# A Minibinder Against a Streptomycetaceae Response Regulator

A tyrosine on a helix, flanked by lysines and arginines, was the most distinctive residue of this site. It belonged to a response regulator transcription factor from Streptomycetaceae, the target of a 71-residue minibinder. All structures and binding outcomes described here were computed, and none came from an experiment.

Target sequence: MTKPFGMRELDARLRVALRHHAADDTAGQLTELTAGPLTLDLVHYQATYHGQPLDLTLKEFDVLAFLARHVGKVCTRRMILENVWGPSYANETHYLKVYAYRIRKKLHDEAGQFLRNDPSVGYLLAVPPAAAAD

Starting binder sequence: QLTPEESARRFFEIQKKIYGLDDRWRLDYINSDDDPDGNKLYVIRDPDGKDEIFAVVDPNGRILYYLPPNQ

Here is the predicted structure of the unmutated complex.
């Protein structure tokens, strides 16, 4: 018995969705990430903050992209380092000290209100809606 | 053993010789994020703000990492 017509089209649609989802399973294959005023174009490695383009290096972009996937959660320094620099760099916390400074300067966030530090854990993006006005 | 500030100053003198930095370049301490290791961030800055050399110094004055200009 051959499959009904709807089952074959469902299979085809599922394969297209799975192919697209498989690309998304590598996380960096989403086309766009947003975190409040921050937008990241993952295809062209372009970013805007409050609608203004940012001139980010690849590492700076990758740090922001990792944090944007985890908006509102504190990412440990180890998690960020492993994801952006690789597993052998998991303890090289001094890299983040430099890159956090550089990112904040480009965001005009020198006080760390958007790219926030938790001293014992790591970093997060603080999405600044009405709660940020408190 | 040097303090972080003394170590950063020696590092700055070395960078002046390597890159031929003139007297307008400044060494600044950045009150950066606290971390469990107590590391400190220093920046050697072009006065026009275009070029920066970074140094991360541990509490014992050891340079753990530096980033040359235009990186």
């Amino acid at each position: 018995m051959t499959k009904p017509f709807g089952m074959r089209e469902l299979d085809a649609r599922l394969r297209v969705a799975l192919r697209h989802h498989a690309a998304d399973d590598t996380a960096g294959q989403l086309t766009e990430l947003t975190a409040g005023p921050l937008t990241l174009d993952l295809v062209h490695y372009q970013a805007t903050y409050h609608g203004q383009p940012l001139d980010l290096t690849l590492k700076e972009f990758d740090v922001l992209a990792f944090l944007a996937r985890h908006v509102g959660k504190v990412c440990t320094r180890r998690m960020i380092l492993e994801n952006v620099w690789g597993p052998s760099y998991a303890n090289e916390t001094h890299y983040l000290k430099v890159y956090a400074y550089r990112i904040r300067k480009k965001l005009h966030d020198e006080a760390g209100q958007f790219l926030r530090n938790d001293p014992s854990v790591g970093y997060l993006l603080a999405v600044p809606p009405a709660a940020a006005a408190d | 053993q040097l303090t972080p500030e003394e170590s950063a100053r020696r590092f700055f003198e070395i960078q002046k010789k390597i890159y031929g930095l003139d007297d307008r370049w400044r060494l600044d301490y950045i009150n950066s994020d606290d971390d469990p290791d107590g590391n400190k961030l220093y920046v050697i800055r072009d006065p026009d703000g275009k070029d920066e050399i970074f140094a991360v110094v541990d509490p014992n004055g050891r340079i753990l990492y530096y980033l040359p200009p235009n990186q």

That tyrosine, Y101, shared the target's helical surface with H94, Y95, V98 and the basic K97, R102, R104 and K105. The binder met them with a sheet and an aspartate-rich loop. Each design was made from, and compared with, the parent sequence, meaning the best one so far.

## The second strand and its acidic neighbours

L41W was predicted to be strongly deleterious. On the binder's second strand, L41 had rested against target K97 and Y101, and with tryptophan there, no reliable bound arrangement emerged. The indole was probably too bulky for that space.

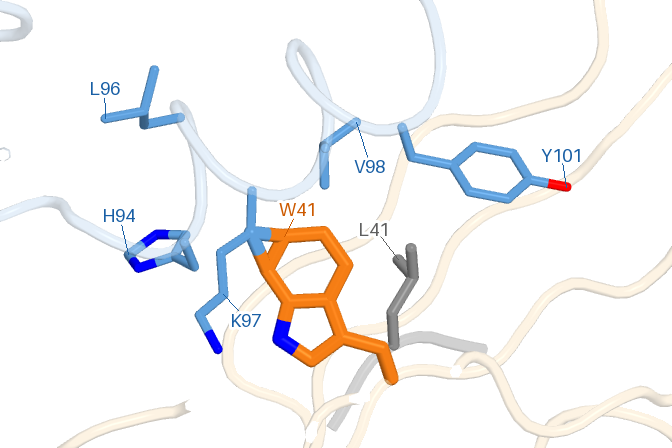
Binder mutation L41W, with the old side chain gray, the new one orange, and target residues including K97, V98 and Y101 blue. The close-ups each come from a single predicted structure, whose polar contacts are dashed; the text goes by what most predictions agree on, which may be fewer bonds.

D33F/E52D was expected to be a much weaker binder. In the binder's loop, D33 had formed a salt bridge with target R104 and a hydrogen bond with target Y123, while E52 on the third strand had engaged target Y101 and K105. The mutant could not be placed with confidence. Either the lost charge at 33 or the shorter reach at 52 could have been responsible.

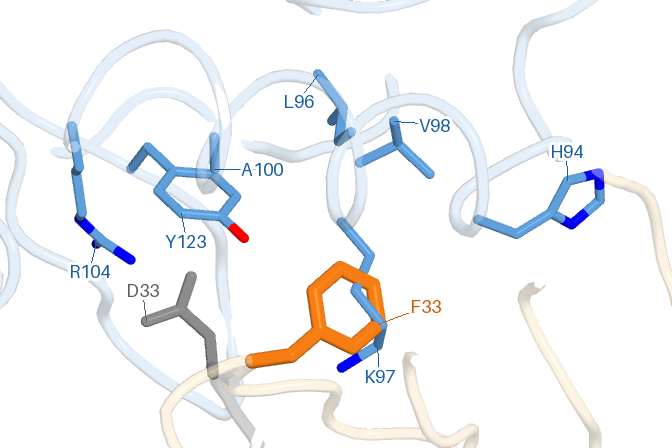
D33F, laid onto the parent's pose, with target K97, R104 and Y123.

## The outer strands and flanking loops

Y65L was predicted to be beneficial, and this design became the parent sequence. On the binder's fourth strand, leucine touched target H94, Y95 and V98, just as tyrosine had. The contacts did not explain the gain, although a compact aliphatic side chain may have fitted this patch more comfortably.

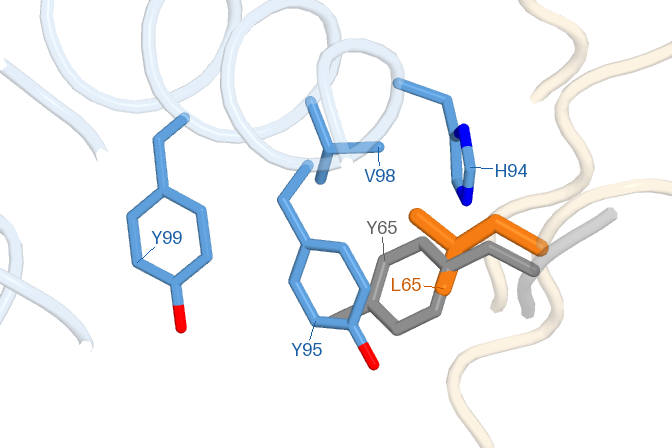
Y65L beside target H94, Y95, V98 and Y99.

The design D34P/D58S/P68S was predicted to bind worse. Binder P34 kept the aspartate's backbone hydrogen bond to target N117 and its contact with target P119, while loop positions 58 and 68 had no lasting partner before or after. Elsewhere, binder V43 lost touch with target Y101, and binder L65 with target V98. This design alone could not single out a cause.

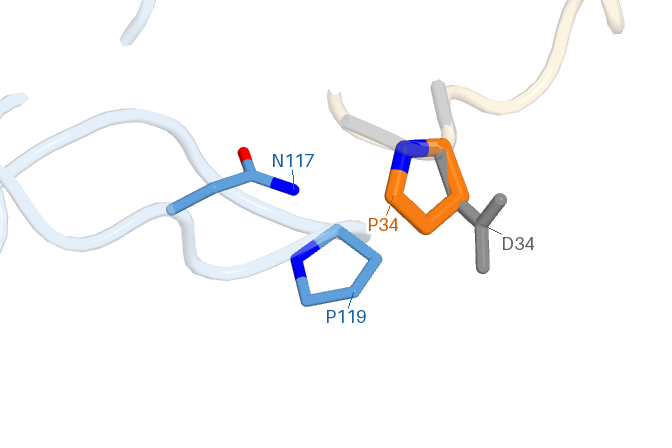
D34P beside target N117 and P119.

F54A/P68S was expected to give a stronger binder, and both mutations were carried forward. On the binder's third strand, F54 had spread across target V98, Y101 and R102, whereas alanine reached only V98. Binder position 68 still made no steady contact. Removing the ring may have let the sheet settle against the helix, but neither mutation was tested alone.

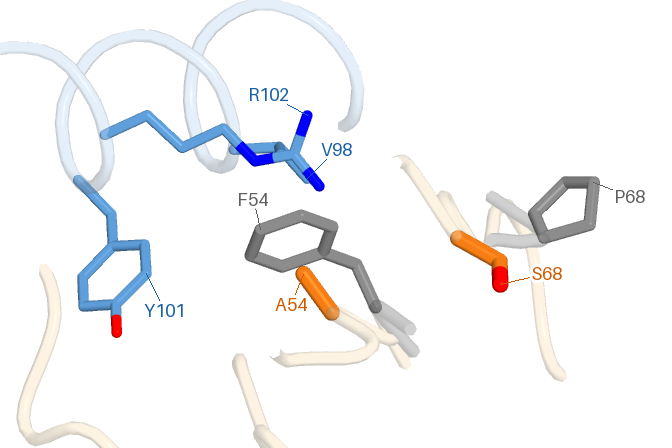
F54A and P68S with target V98, Y101 and R102.

With I30S/E52G/V56N, the binder was predicted to bind far worse. Its I30 had leaned on target Y101, its E52 had held target Y101 and K105, and its V56, on the third strand, had touched target H94. No dependable complex was obtained. Losing nonpolar packing together with a salt bridge was a plausible cause, though the effects could not be separated.

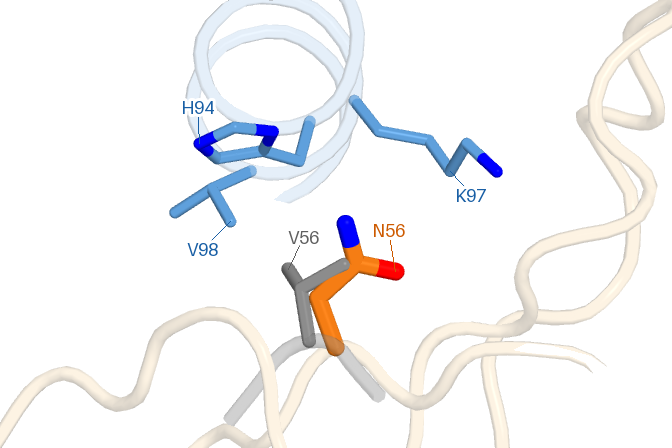
V56N near target H94, K97 and V98.

S32Q/A54F was predicted to be deleterious. In the binder's loop, S32 had only grazed target K97, while glutamine lay against target Y101 and hydrogen-bonded to target R104. The restored phenylalanine regained its former partners, but binder R45 now sat near the similarly charged target K105. Crowding by the ring or charge repulsion may have outweighed the added contacts.

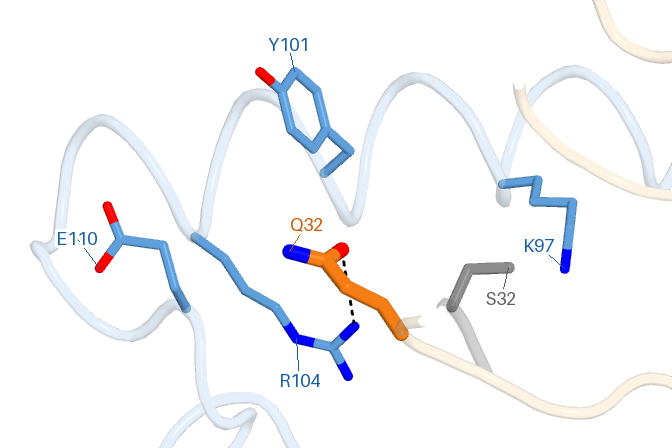
S32Q among target K97, Y101, R104 and E110.

## The aspartate-rich loop and the adjoining sheet

A much weaker binder was expected from D33L/L65S. Binder D33 had engaged target K97, R104, N117 and Y123, and binder L65 had covered target H94 and Y95. The mutant's placement was too uncertain to assign contacts. Leucine cannot form a salt bridge and serine offers little nonpolar surface, so either mutation could have contributed.

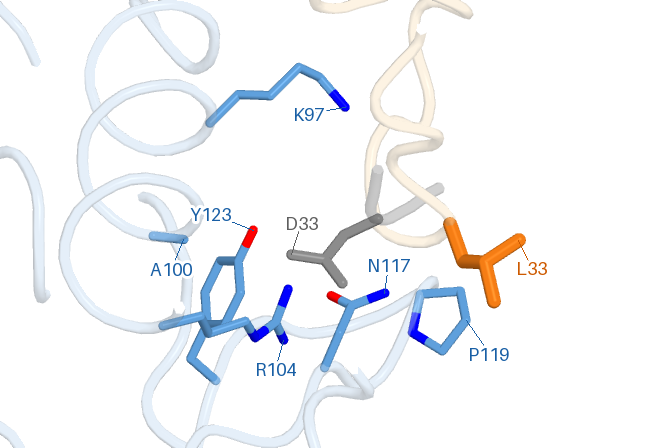
D33L, laid onto the parent's pose, with target K97, R104, N117 and Y123.

D35N/N39Y/L41D was predicted to be highly deleterious. The original binder residues had converged on target K97: D35 through a salt bridge, N39 through a backbone hydrogen bond, and L41 through packing that extended to target Y101. No convincing binding mode remained. Burying a carboxylate in place of leucine was probably costly, although the neutralized D35 and the bulkier residue at 39 could also have mattered.

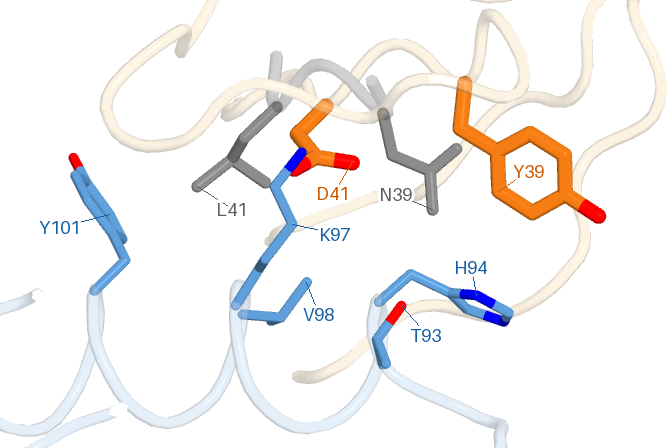
L41D and N39Y with target T93, H94, K97, V98 and Y101.

Carrying D34P alone, the next design was predicted to bind much worse. The binder's loop still met target N117 and P119 at this position, but its backbone hydrogen bond to target R77 disappeared, and binder R45 approached target K105. Proline both restricts the backbone and removes a negative charge, which left more than one possible explanation.

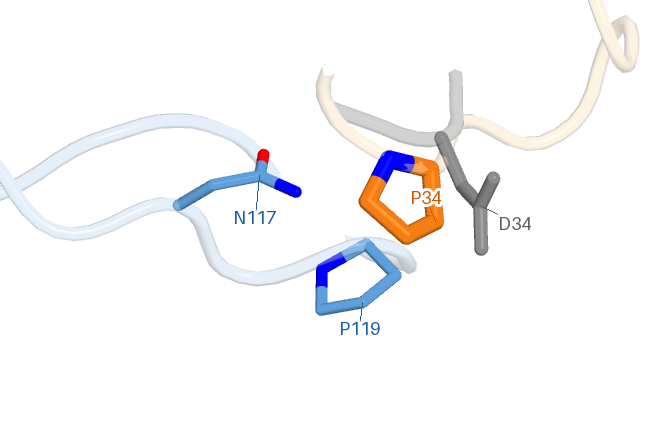
D34P next to target N117 and P119.

D34K was also expected to be a far weaker binder. Lysine preserved the backbone hydrogen bonds to target R77 and N117 and the contact with target P119, while binder R45 again neared target K105. The direct contacts therefore did not account for the result. Proline and lysine both removed the carboxylate, which suggested that this basic target surface favored negative charge in the loop even without a salt bridge.

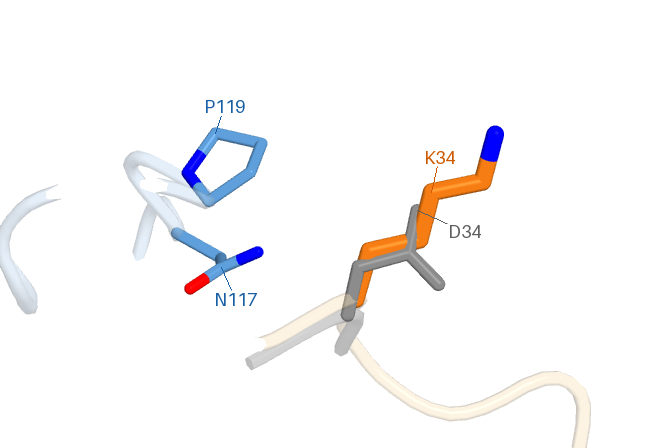
D34K with target N117 and P119.

N39D was predicted to be neutral and was not retained. Aspartate at this binder loop position kept the backbone hydrogen bond to target K97, while binder R45 lost its hydrogen bond to target Y101. The new side chain resembled the old in size and found no salt bridge, so extra negative charge apparently did not help everywhere.

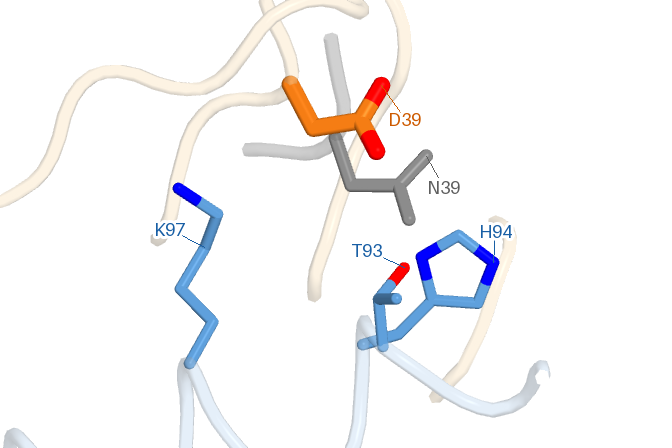
N39D near target T93, H94 and K97.

## The basic rim and the surrounding loops

D28E/S32Q/R45L was predicted to bind better and became the parent sequence. Position 28, on the binder's first strand, had no regular contact in either form. Binder Q32 replaced serine's glancing contact with target K97 by a hydrogen bond to target R104. On the second strand, R45 had hydrogen-bonded to target Y101, whereas leucine only brushed target Y101 and K105.

Nearby, binder G49 gained a backbone hydrogen bond to target K105, and binder E52 lost its hydrogen bond to target Y101 but gained a salt bridge with target R102. Binder L64 eased away from target H94. Removing a positive charge beside this basic rim may have helped, as may the glutamine, but no mutation could be credited individually.

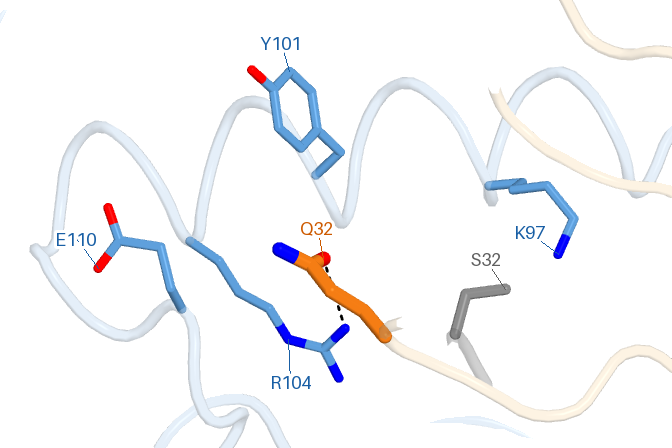
S32Q with target K97, Y101, R104 and E110.

The D51E design was expected to bind about as well as the parent sequence, which stayed in place. Neither acid at this binder loop position held a steady contact, consistent with a conservative change outside the interface. Binder L64 regained its packing against target H94 without evident benefit.

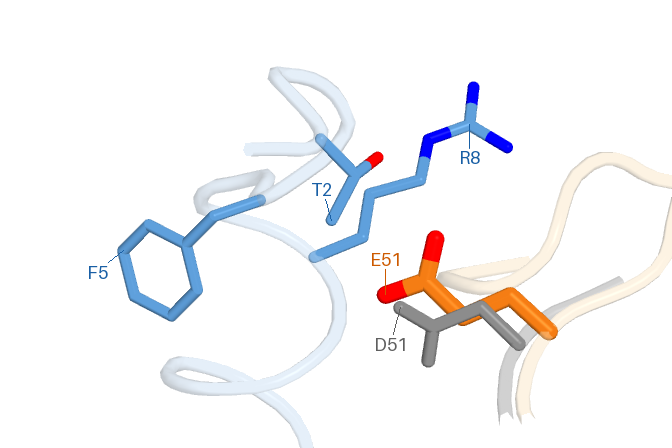
D51E with target T2, F5 and R8.

For D34P/D51E, the predicted effect was deleterious. Binder D34 had touched only target P119, and proline added a backbone hydrogen bond to target N117, while position 51 stayed unengaged. Binder Q32 also gained a hydrogen bond to the backbone of target E110, and binder D33 gained contacts with target K97 and Y123. These additions did not explain the decline. Since D51E alone had been neutral, D34P was the likely cause, perhaps again through lost charge.

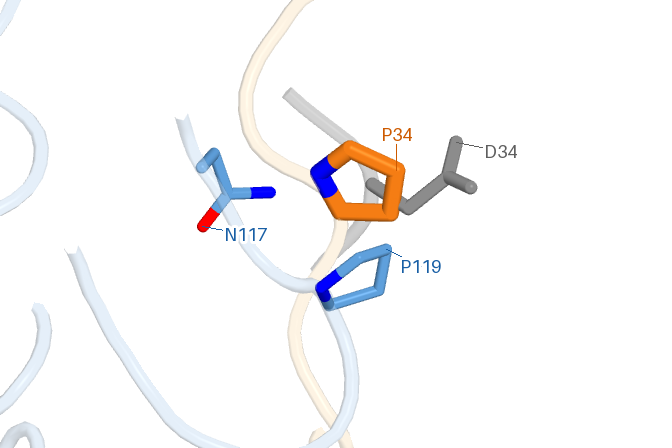
D34P alongside target N117 and P119.

I53V/L64Y/S68L was predicted to bind far worse. Position 53 on the binder's third strand remained without a steady partner, Y64 on the fourth pressed on target H94 where leucine had skimmed it, and L68 lay against target R102 in place of serine's backbone hydrogen bond. The whole binder shifted, bringing its acidic loop against target R77 and T93. Binder Q32, G49 and E52 lost contacts with target R104, K105 and Y101, respectively. The larger side chains at 64 and 68 may have pushed the binder out of register.

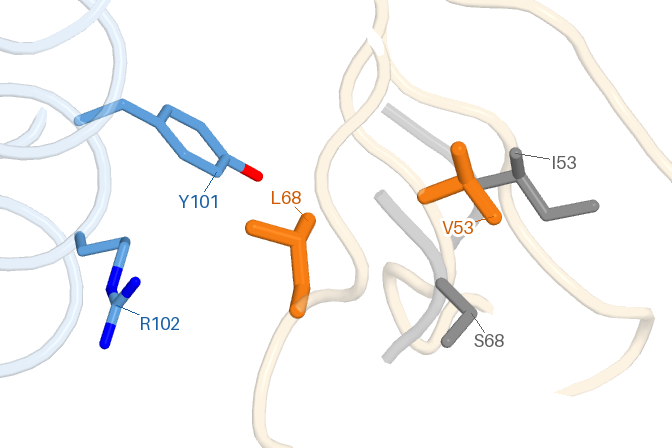
S68L and I53V with target Y101 and R102, the old binder laid onto the new pose.

D33K/D37A/N39Y was expected to produce a much weaker binder. Binder D33 had linked target R104, N117 and Y123, whereas lysine kept none of these partners. Loop position 37 was unengaged before and after, and binder Y39 settled against target H94 and K97, where asparagine had scarcely reached K97. Binder Q32 also left target R104 for K97. Charge reversal beside the arginine was a likely cause, though it was not isolated.

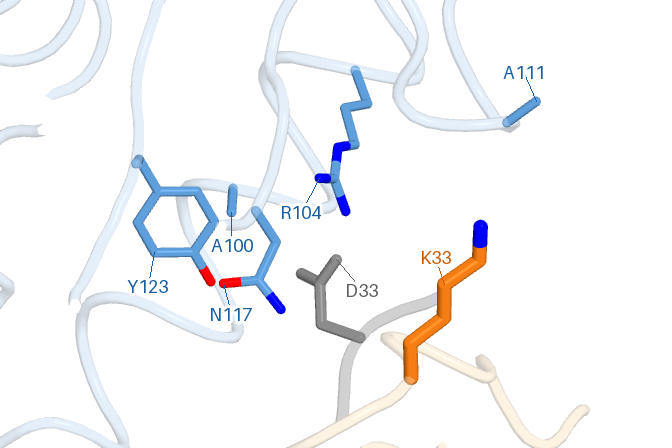
D33K near target R104, N117 and Y123.

## The whole interface

The best design overall carried D28E/S32Q/R45L/F54A/Y65L/P68S. It was predicted to bind far better than the starting sequence, and its interface was modelled with confidence.

Final binder sequence: QLTPEESARRFFEIQKKIYGLDDRWRLEYINQDDDPDGNKLYVILDPDGKDEIAAVVDPNGRILLYLSPNQ

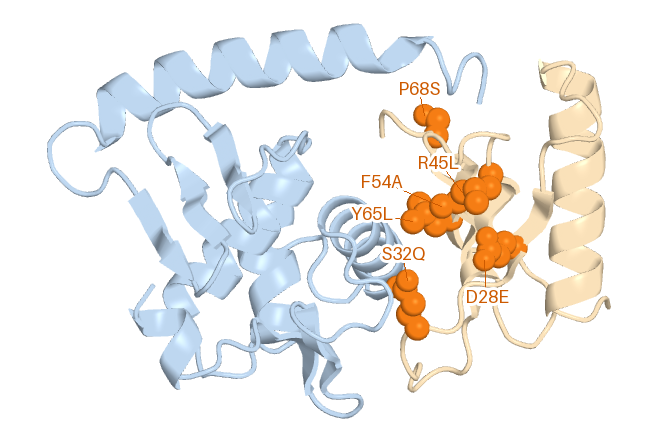
The final complex, with the target pale blue, the binder pale orange, and side chains that differ from the start as orange spheres.

The predictions favored a binder with acids placed against the target's basic residues: D33 with target R104 and Y123, D35 with target K97, and E52 with target R102 and K105. Every design that replaced one of these was predicted to bind much worse, although each carried other mutations. Single mutations supported keeping aspartate at binder position 34. In the favored combination, binder Q32 and S68 added hydrogen bonds to target R104 and R102, and position 45 was uncharged.

For packing, the predictions favored modest aliphatic side chains: binder I30, L41 and V43 around target Y101, binder A54 and L67 on target V98, and binder V56 and L65 by target H94. They disfavored tryptophan at binder position 41 and proline or lysine at 34, as well as combinations that made the packing residues polar or added bulk at 54, 64 and 68. Fit and complementary charge appeared to matter more than added contacts.